# Mutations in a minibinder designed against NifB

The target was the FeMo cofactor biosynthesis protein NifB from Phascolarctobacterium.

Target sequence: MSELETHPCFTAKCSDYARIHLPVAPKCNMQCNYCLRKYSCVNESRPGVVARVMVPEDAVDWYLQMKAKVPKLTVAGIAGPGDALANWPAVSRTLSMIREVDKDVFFCLSTNGLYLPKYAKEIAALGVDYVTVTVNAITSNTGAHIYSFINDEGKKYVGEEAAALLLERQIEGLQLLGEYGVKVKINTVAIPGVNIQEIPAIARRMALLGAKLQNILPMLPVEGTGFAHLAEPAAEEIMQLRNVCKQWMPQMQHCNRCRADAVGALGKTCALEASL

Starting binder sequence: SMEEMAAKVAIVQLPDGNFFLFNKKTGDEGILDMDLSDDEAYSKLPDSIKKYFKDIKQYIHYYF

Predicted starting complex, target first:
């Protein structure tokens, strides 16, 4: 069986693992027009709000408490509520501390990719099993409609320049993760009237860069966001996108009986079917 | 808020694709059944967890 088929974060087998995400990453280095969480440059200097989510020591205690309640817990992730790589000292400390007390845990991270090139080597050195990178555009014009700004090392970028910078970092980051042997999953938020026609090109390009799985997510319209006025894509539209994109990259399936991150979960026998 | 929810409620994806939810401050726990309608799933959760229902669903949507 391929390494993808046996890895807990990618396997359709779903056999005996559970997953937690630990909220040690409150900051974000950009603002997406679909995101309720406002981590703009204006809000970066509000340490009381951002610093109150969780410190690494609390996250370790939280992991151990949940493992005692859910013995199948074998995957720990860092996926927000901001961006994992915008909070690297806390994230790296959390993973190191968990590894000290659990040698068998699998690690995953989620990021927009802006800081992937900066941290790719350290990510690999920590034994992170896979990274999810959110890629919503493959052209700077499309990206300019999605991202209201990007804050790169204290400098604010907007428009096509910001979108181009982010894409450059995502591409370089994926190349580096591939060199270090870290698996990559792609999240793509499907935004009606903005990026739908570009999603097949995203799937093709990311597959060529070595990504192993794509999760196409319908955008949720949320009041107070830049895209509050857009409708959520229909389930049928998302299914059609997945059908097109699967010619280049395996697609994450969201079945009612199986919610695991698993390629081909509906087409394989797995513990989730037996444990219903 | 998402920040308040994240600080208080552990979200654990189970092998069957449902979610175990635990409020660390109150000790309340529940199962978010992903096969139920939102209204039915909401009604089955403890008060200390259901007040974050929208935040939990949004977090799961984008991060799990």
């Amino acid at each position: 069986m391929s390494e993808l088929e046996t890895h807990p974060c990618f396997t359709a087998k779903c056999s005996d693992y559970a997953r937690i995400h630990l909220p040690v990453a409150p900051k974000c280095n950009m603002q997406c027009n679909y995101c309720l969480r406002k981590y703009s440059c204006v809000n970066e200097s509000r340490p009381g709000v951002v610093a109150r989510v969780m410190v690494p020591e609390d996250a370790v205690d939280w992991y151990l408490q949940m493992k005692a309640k859910v013995p199948k817990l074998t995957v720990a992730g860092i996926a927000g509520p901001g961006d994992a790589l915008a909070n690297w000292p806390a994230v790296s400390r959390t993973l190191s501390m968990i590894r000290e007390v659990d040698k068998d845990v699998f690690f995953c991270l989620s990021t927009n990719g802006l800081y992937l090139p900066k941290y790719a080597k350290e990510i690999a050195a920590l034994g992170v099993d896979y990274v999810t990178v959110t890629v919503n555009a493959i052209t700077s014009n499309t990206g300019a409609h999605i991202y209201s700004f990007i804050n790169d090392e204290g400098k604010k970028y907007v428009g096509e320049e910001a979108a181009a910078l982010l894409l450059e970092r995502q591409i370089e980051g994926l190349q580096l993760l591939g060199e270090y042997g870290v698996k990559v999953k792609i999240n793509t938020v499907a935004i009606p009237g903005v990026n739908i026609q570009e999603i097949p090109a995203i799937a093709r390009r990311m597959a060529l860069l070595g990504a192993k799985l794509q999760n196409i997510l319908p955008m949720l319209p949320v009041e107070g966001t830049g895209f509050a006025h857009l409708a959520e894509p229909a389930a049928e539209e998302i299914m059609q996108l997945r059908n097109v994109c699967k010619q280049w990259m395996p697609q994450m399936q969201h079945c009612n009986r199986c919610r695991a991150d698993a390629v081909g979960a509906l087409g394989k026998t797995c513990a989730l079917e037996a444990s219903l | 808020s998402m920040e308040e929810m994240a600080a208080k409620v552990a979200i654990v994806q189970l092998p069957d694709g449902n979610f175990f939810l635990f409020n660390k401050k109150t000790g309340d726990e529940g199962i978010l059944d992903m096969d139920l309608s939102d209204d039915e799933a909401y009604s089955k959760l403890p008060d200390s967890i259901k007040k974050y229902f929208k935040d939990i669903k949004q977090y799961i949507h984008y991060y799990f």

All structures and binding effects described here were predicted by computation rather than measured.

## Round 1: F20Y/Q58I

Given F20Y/Q58I, the variant was expected to surpass the starting design in binding NifB, and it became the current lead. On the binder's second strand, Tyr20 lay against target Met66, Lys69 and Val70, as phenylalanine had. In the third helix, Ile58 only grazed target Leu36, Leu220 and Val222, like the glutamine before it. These unchanged contacts did not explain the gain.

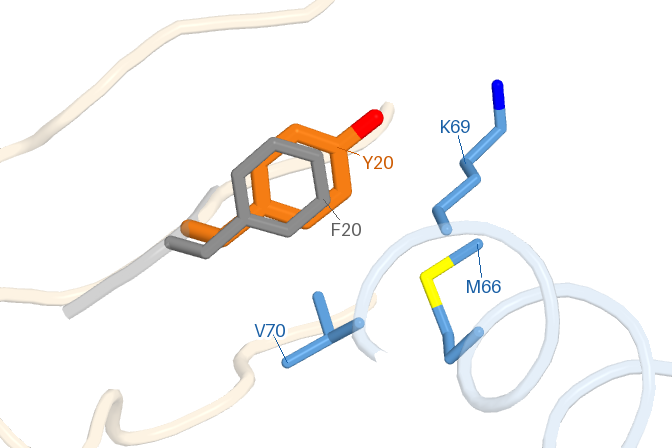
F20Y beside target Met66, Lys69 and Val70, with the old side chain in gray, the new one in orange and target residues in blue. In every panel, a dashed line is a polar contact in that particular model; only those that persist from model to model count as bonds in the text.

## Round 2: L14F/D16L/D35E

The L14F/D16L/D35E variant seemed, in the prediction, to bind less strongly than the current lead and was set aside. Binder Phe14 still touched target Val70, and Glu35 preserved the salt bridge to target Arg257. Binder Leu16, replacing a barely engaged aspartate, formed a backbone hydrogen bond with that arginine, as did Gly17. However, binder Pro15 lost contact with target Lys72, and Tyr20 with target Val70, which may have outweighed the new bonds.

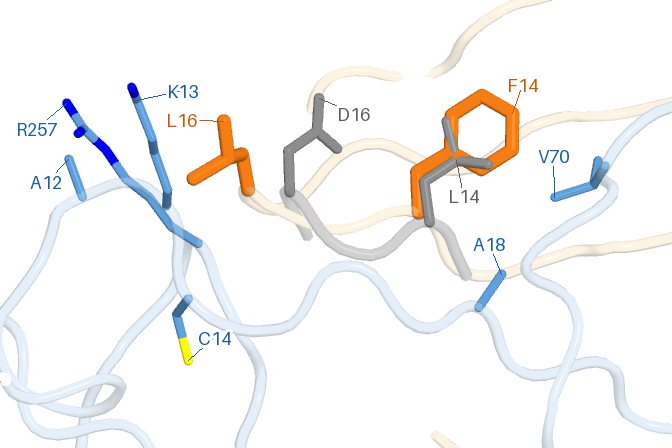
D16L and L14F, with target Cys14, Ala18, Val70 and Arg257.

## Round 3: P15Q/H61M

With P15Q/H61M, the binder was predicted to bind far less avidly, so neither mutation was kept. Binder Pro15 had nestled against target Ser15 through Ala18 and Lys72, with a backbone hydrogen bond to Ser15; glutamine reached only Tyr17. Binder Met61 still rested on target Pro218 and Leu220 but could not donate histidine's hydrogen bond to the Pro218 backbone. Binder Tyr62 also lost its bond to Leu220. Either mutation could have been responsible.

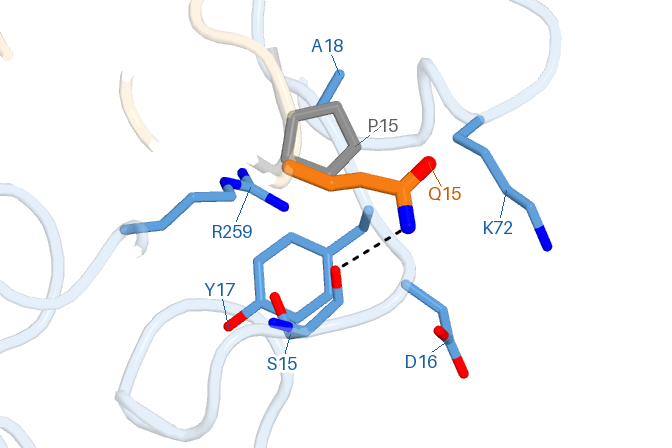
P15Q, with target Ser15 through Ala18 and Lys72.

## Round 4: D35L/I58S

Upon D35L/I58S, the modelled complex formed far less readily, and the current lead stood. Binder Asp35 had paired with target Arg257, while Ile58 had brushed a nonpolar patch. The variant could not be placed reliably, leaving its contacts unknown. A hydrophobic leucine may have suited the arginine poorly, and serine offered the patch little nonpolar surface, but these effects could not be separated.

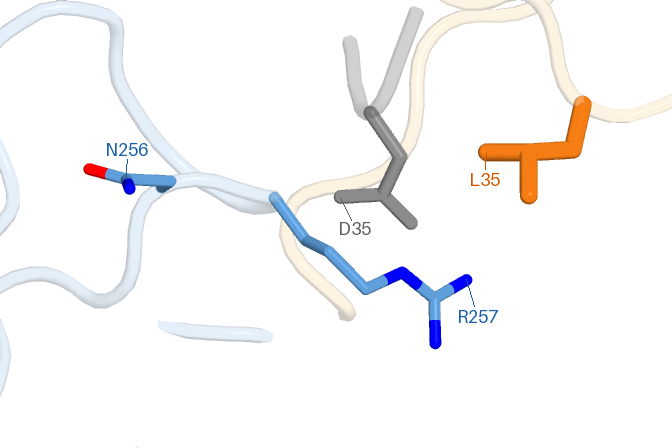
D35L laid onto the earlier design's pose, near target Asn256 and Arg257.

## Round 5: A6V/A7Q/Y59F

In the model, A6V/A7Q/Y59F rendered the binder stickier toward NifB, and all three mutations joined the current lead. In the first helix, Val6 kept alanine's contacts with target Pro23 and Pro81. Binder Ala7 had touched only target Val53, whereas Gln7 also lay on Pro23 and hydrogen-bonded to the backbones of target Pro23 and Met54. A long side chain ending in an amide suits such exposed backbone and plausibly contributed.

Binder Phe59 retained target His21 and added Gly80. Elsewhere, binder Met2 reached Pro81, and Ile11 gained a backbone hydrogen bond with His21 as binder Tyr63 lost its own bond to that histidine.

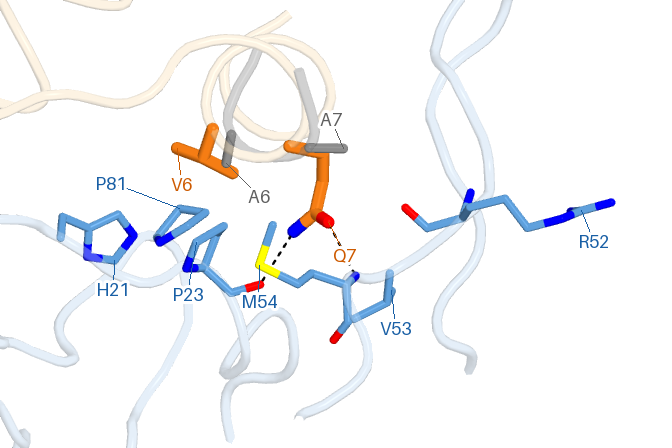
A7Q and A6V, with target Pro23, Val53, Met54 and Pro81.

## Round 6: V6Y/P15V/K57Y

Were V6Y/P15V/K57Y made, recognition of NifB was predicted to deteriorate sharply, and the variant was dropped. Binder Val15 lacked proline's contacts with target Ser15 and Ala18, including the backbone bond. Binder Tyr6 still met target Pro23 and Pro81, but its bulk may have displaced its neighbours, since Met2 left Pro81 and Gln7 left Pro23, gaining a bond to the backbone of target Arg52. Binder position 57 made no lasting contact as lysine or tyrosine.

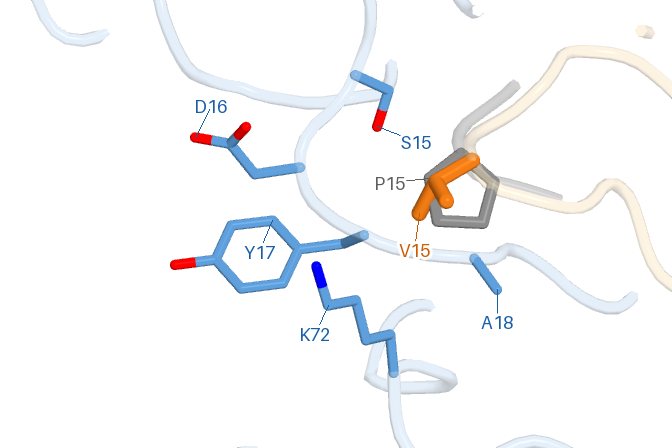
P15V, with target Ser15 through Ala18 and Lys72.

## Round 7: P15V/D35H/F64D

Given P15V/D35H/F64D, the variant was expected to fall far short of the current lead in binding and was discarded. No dependable arrangement of the complex emerged. The mutations removed the binder's closely fitted Pro15, the Asp35 that by then bonded to the backbone of target Arg257, and the Phe64 ring that lay on target Arg19 and His21. Aspartate could hardly reproduce that aromatic packing, although its share of the loss was unknown.

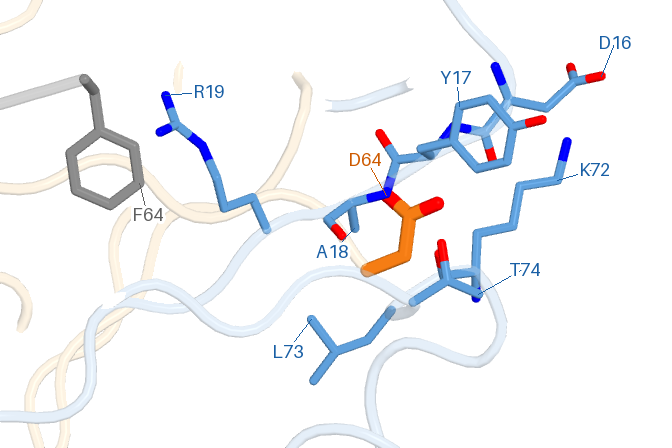
F64D laid onto the earlier design's pose, near target Asp16 through Arg19 and Lys72.

## Round 8: V9I/Y63N

The V9I/Y63N variant appeared, by computation, to bind much less strongly than the current lead and was not retained. Binder position 9 skimmed target Trp62 before and after. Binder Tyr63 had covered target Ala79, Gly80 and Pro81, whereas Asn63 found no stable partner here. The binder shifted, taking Met2 and Val6 off Pro81 and breaking the bond from Gln7 to target Pro23. The shift may have caused the loss, but it could not be assigned to either mutation.

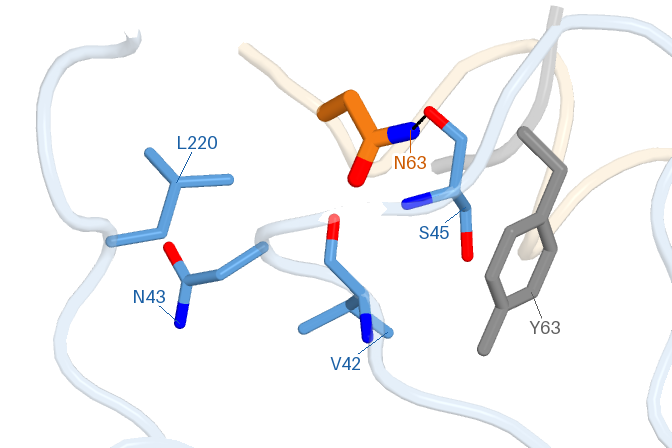
Y63N, with the old binder laid onto the new pose, near target Val42, Asn43, Ser45 and Leu220.

## Round 9: A10T/D16L/F22Y

With A10T/D16L/F22Y, the binder was expected to bind much less avidly, leaving the current lead in place. Binder Thr10 kept alanine's contacts with target Trp62 and Met66, reached Ile20 and hydrogen-bonded to Trp62. Binder Tyr22 preserved the packing on target Met66 and Lys69, and Leu16 had no consistent partner. Yet the binder moved, separating Met2 from target Pro81 and Gln7 from target Pro23. A branched residue at position 10 may have needed more room than was available.

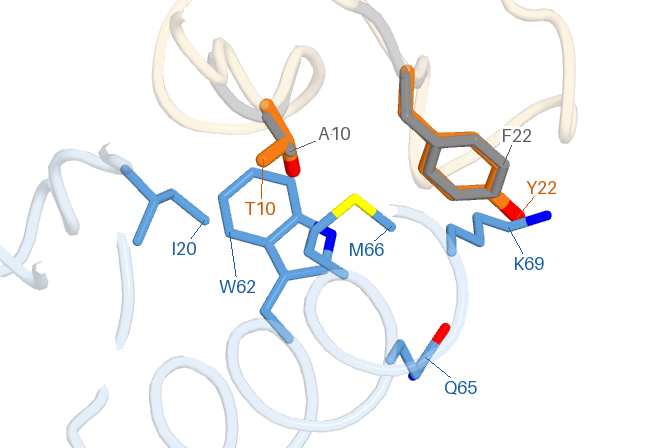
A10T and F22Y, with target Ile20, Trp62, Gln65, Met66 and Lys69.

## Round 10: A10I/I11Q

Upon A10I/I11Q, the complex was predicted to form much less readily, and both mutations were abandoned. The binder's position was too uncertain to assign contacts. Its Ala10 had fitted against target Trp62 and Met66, while Ile11 had paired backbone to backbone with target His21. Crowding by isoleucine, or the weaker strand preference of glutamine, might have disturbed this pairing.

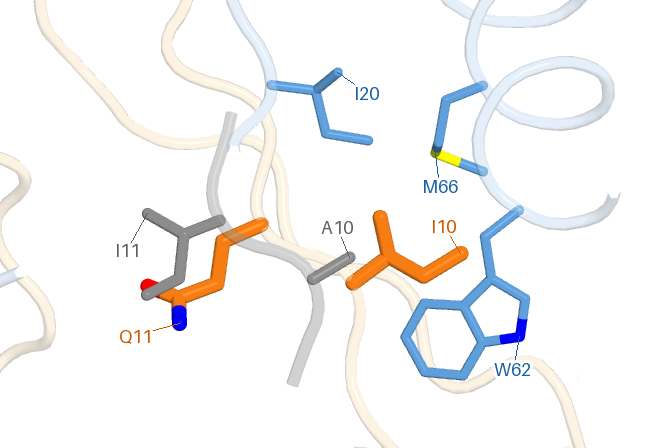
A10I and I11Q, with target Ile20, Trp62 and Met66.

## Round 11: F22L/D35P/Y62F

As modelled, F22L/D35P/Y62F made the binder far less sticky, and the current lead was kept. No trustworthy placement was found. Binder Tyr62 had rested on target Tyr34, Val189 and Leu220 and bonded to the Leu220 backbone, for which phenylalanine lacked the hydroxyl. The binder also gave up the Phe22 ring against target Met66 and Lys69 and the Asp35 side chain at target Arg257, so the cause remained open.

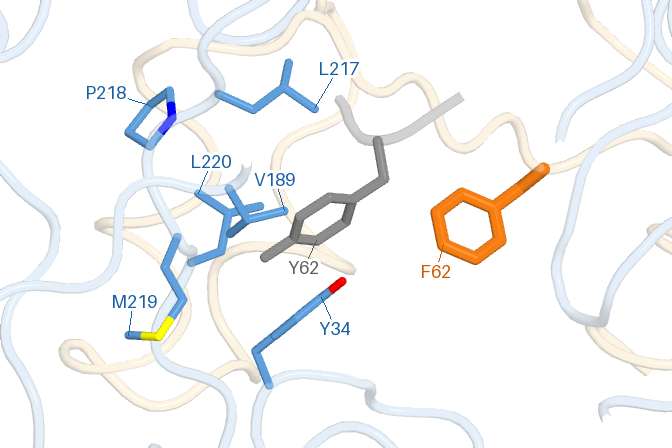
Y62F laid onto the earlier design's pose, near target Tyr34, Val189 and Leu220.

## Round 12: F22E/F59M/F64Y

Were F22E/F59M/F64Y introduced, recognition was expected to deteriorate, so the set was not adopted. Binder Glu22 traded packing on target Met66 and Lys69 for a salt bridge with the lysine. Binder Met59 lost target His21 and scarcely reached Gly80, while Tyr64 gained a bond to the His21 backbone but stopped packing on target Arg19.

Binder Gly17 and Tyr63 also gained hydrogen bonds, but Ile11 lost its pairing with His21, Val12 left target Val70, and Tyr20 left Lys69. The added polar contacts apparently did not repay these losses.

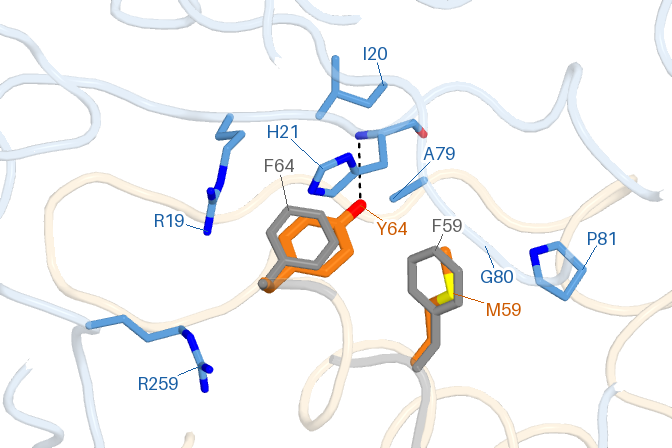
F64Y and F59M, with target Arg19, His21, Ala79 and Gly80.

## Round 13: K24P/D35S/Y63N

Given K24P/D35S/Y63N, the variant was expected to outdo the current lead in binding, and it took its place. Binder Pro24 stayed on target Trp62 without lysine's hydrogen bond to Gln65. Binder Ser35 gave up aspartate's bond to target Arg257, and Glu29 lost its salt bridge with target Lys69. Binder Asn63 covered less than tyrosine had, but touched target Ala79 and hydrogen-bonded to the Gly80 backbone.

That bond, or a loop stiffened by proline, may have helped. Because Y63N had also accompanied the large loss in round 8, its value probably depended on its companions.

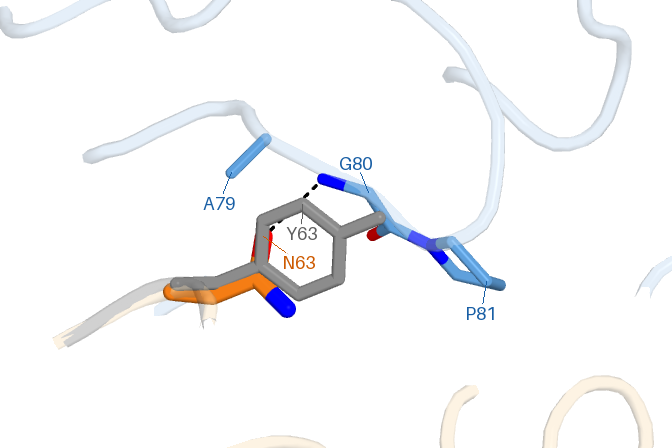
Y63N, with target Ala79, Gly80 and Pro81.

## Round 14: I11V/Y62R/F64L

The I11V/Y62R/F64L variant seemed, in the model, to bind far more weakly than the current lead and was rejected. It settled into no convincing position. Binder Val11 could in principle have kept the backbone pairing with target His21. Likelier causes were a charge where binder Tyr62 had met target Tyr34, Val189 and Leu220, and removal of the Phe64 ring from target Arg19 and His21.

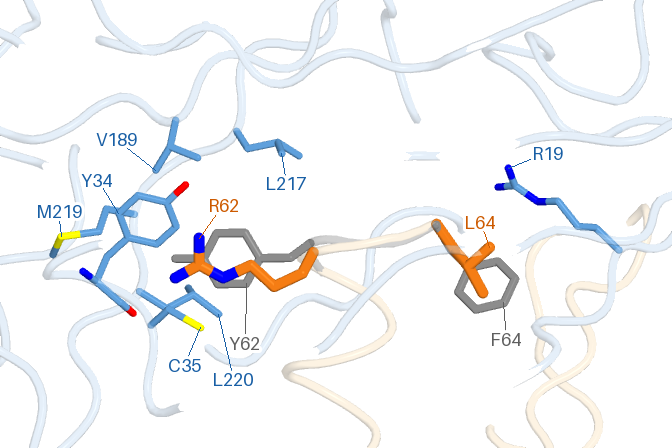
Y62R and F64L laid onto the earlier design's pose, near target Arg19, Tyr34, Val189 and Leu220.

## Round 15: A10I/S35F

With A10I/S35F, the binder was computed to bind far less avidly, and the pair was left behind. Binder Phe35 lay on target Asn256 and Arg257, where serine had hardly engaged, but Ile10 exchanged target Trp62 and Met66 for Ile20. The binder shifted: Gln7 met target Arg52 but lost its bonds to Pro23 and Met54, and Val12 left target Val70. As in rounds 9 and 10, this suggested limited room at position 10.

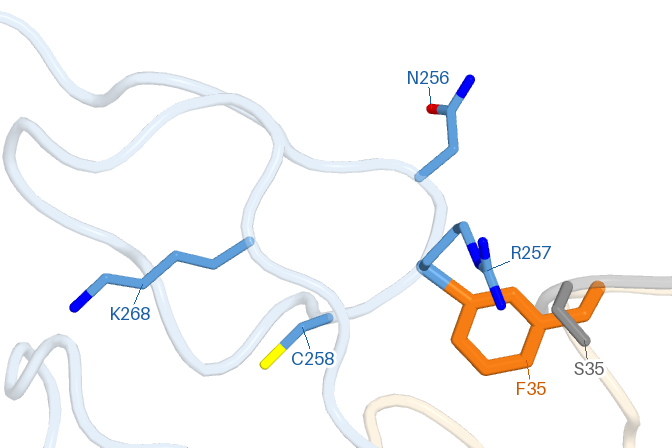
S35F, with target Asn256, Arg257, Cys258 and Lys268.

## Round 16: E3D/Q7S/F59Y

Upon E3D/Q7S/F59Y, the predicted complex formed less readily, and the current lead remained. Binder Asp3 exchanged glutamate's contact with target Val50 for Val53 and a salt bridge to Arg37. Binder Ser7 kept only Val53, presumably being too short to bond to target Pro23 and Met54. Binder Tyr59 sat more loosely on target His21 and Gly80 than phenylalanine had, and Ile11 lost its backbone pairing. New packing by binder Met2 and Val6 apparently did not compensate.

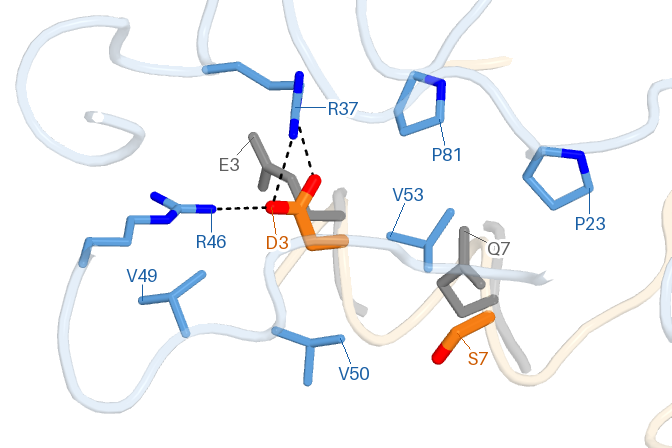
Q7S and E3D, with target Pro23, Arg37, Val50 and Val53.

## The final design and the preferences of NifB

The best design arose in round 13, carried A6V/A7Q/F20Y/K24P/D35S/Q58I/Y59F/Y63N, and was predicted to bind far better than the starting design.

Final binder sequence: SMEEMVQKVAIVQLPDGNFYLFNPKTGDEGILDMSLSDDEAYSKLPDSIKKYFKDIKIFIHYNF

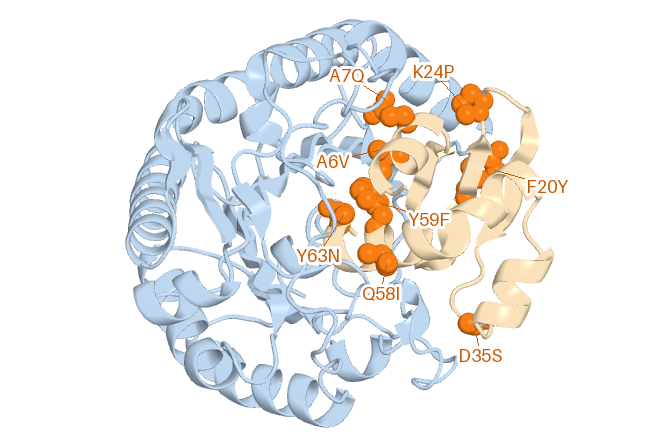
The final complex, with the target in pale blue, the binder in pale orange and side chains that differ from the start as orange spheres.

Since no mutation was tested alone, the preferences at single positions are inferences. The predictions favored a binder whose first strand paired with target Arg19 and His21 through the backbones of Gln13 and Ile11, followed by Pro15 against target Ser15 through Ala18. The target surface from Trp62 to Val70 was best served by a small Ala10, nonpolar Val12 and Leu14, and aromatic rings at binder positions 20 and 22.

In the first helix, they favored a modest hydrophobic residue at position 6 and glutamine at 7, long enough to bond to the target backbone. Near the binder's C terminus, they favored Phe59 and Phe64 on target His21, with His61 and Tyr62 combining packing and hydrogen bonds at target Pro218 and Leu220. Small polar residues at binder positions 35 and 63 served well alongside Pro24.

The predictions disfavored variants that enlarged the binder's Ala10, replaced Pro15, shortened Gln7 or altered the rings at positions 61, 62 and 64. New salt bridges and hydrogen bonds brought no predicted net gain when strand pairing or the binder's overall position was lost.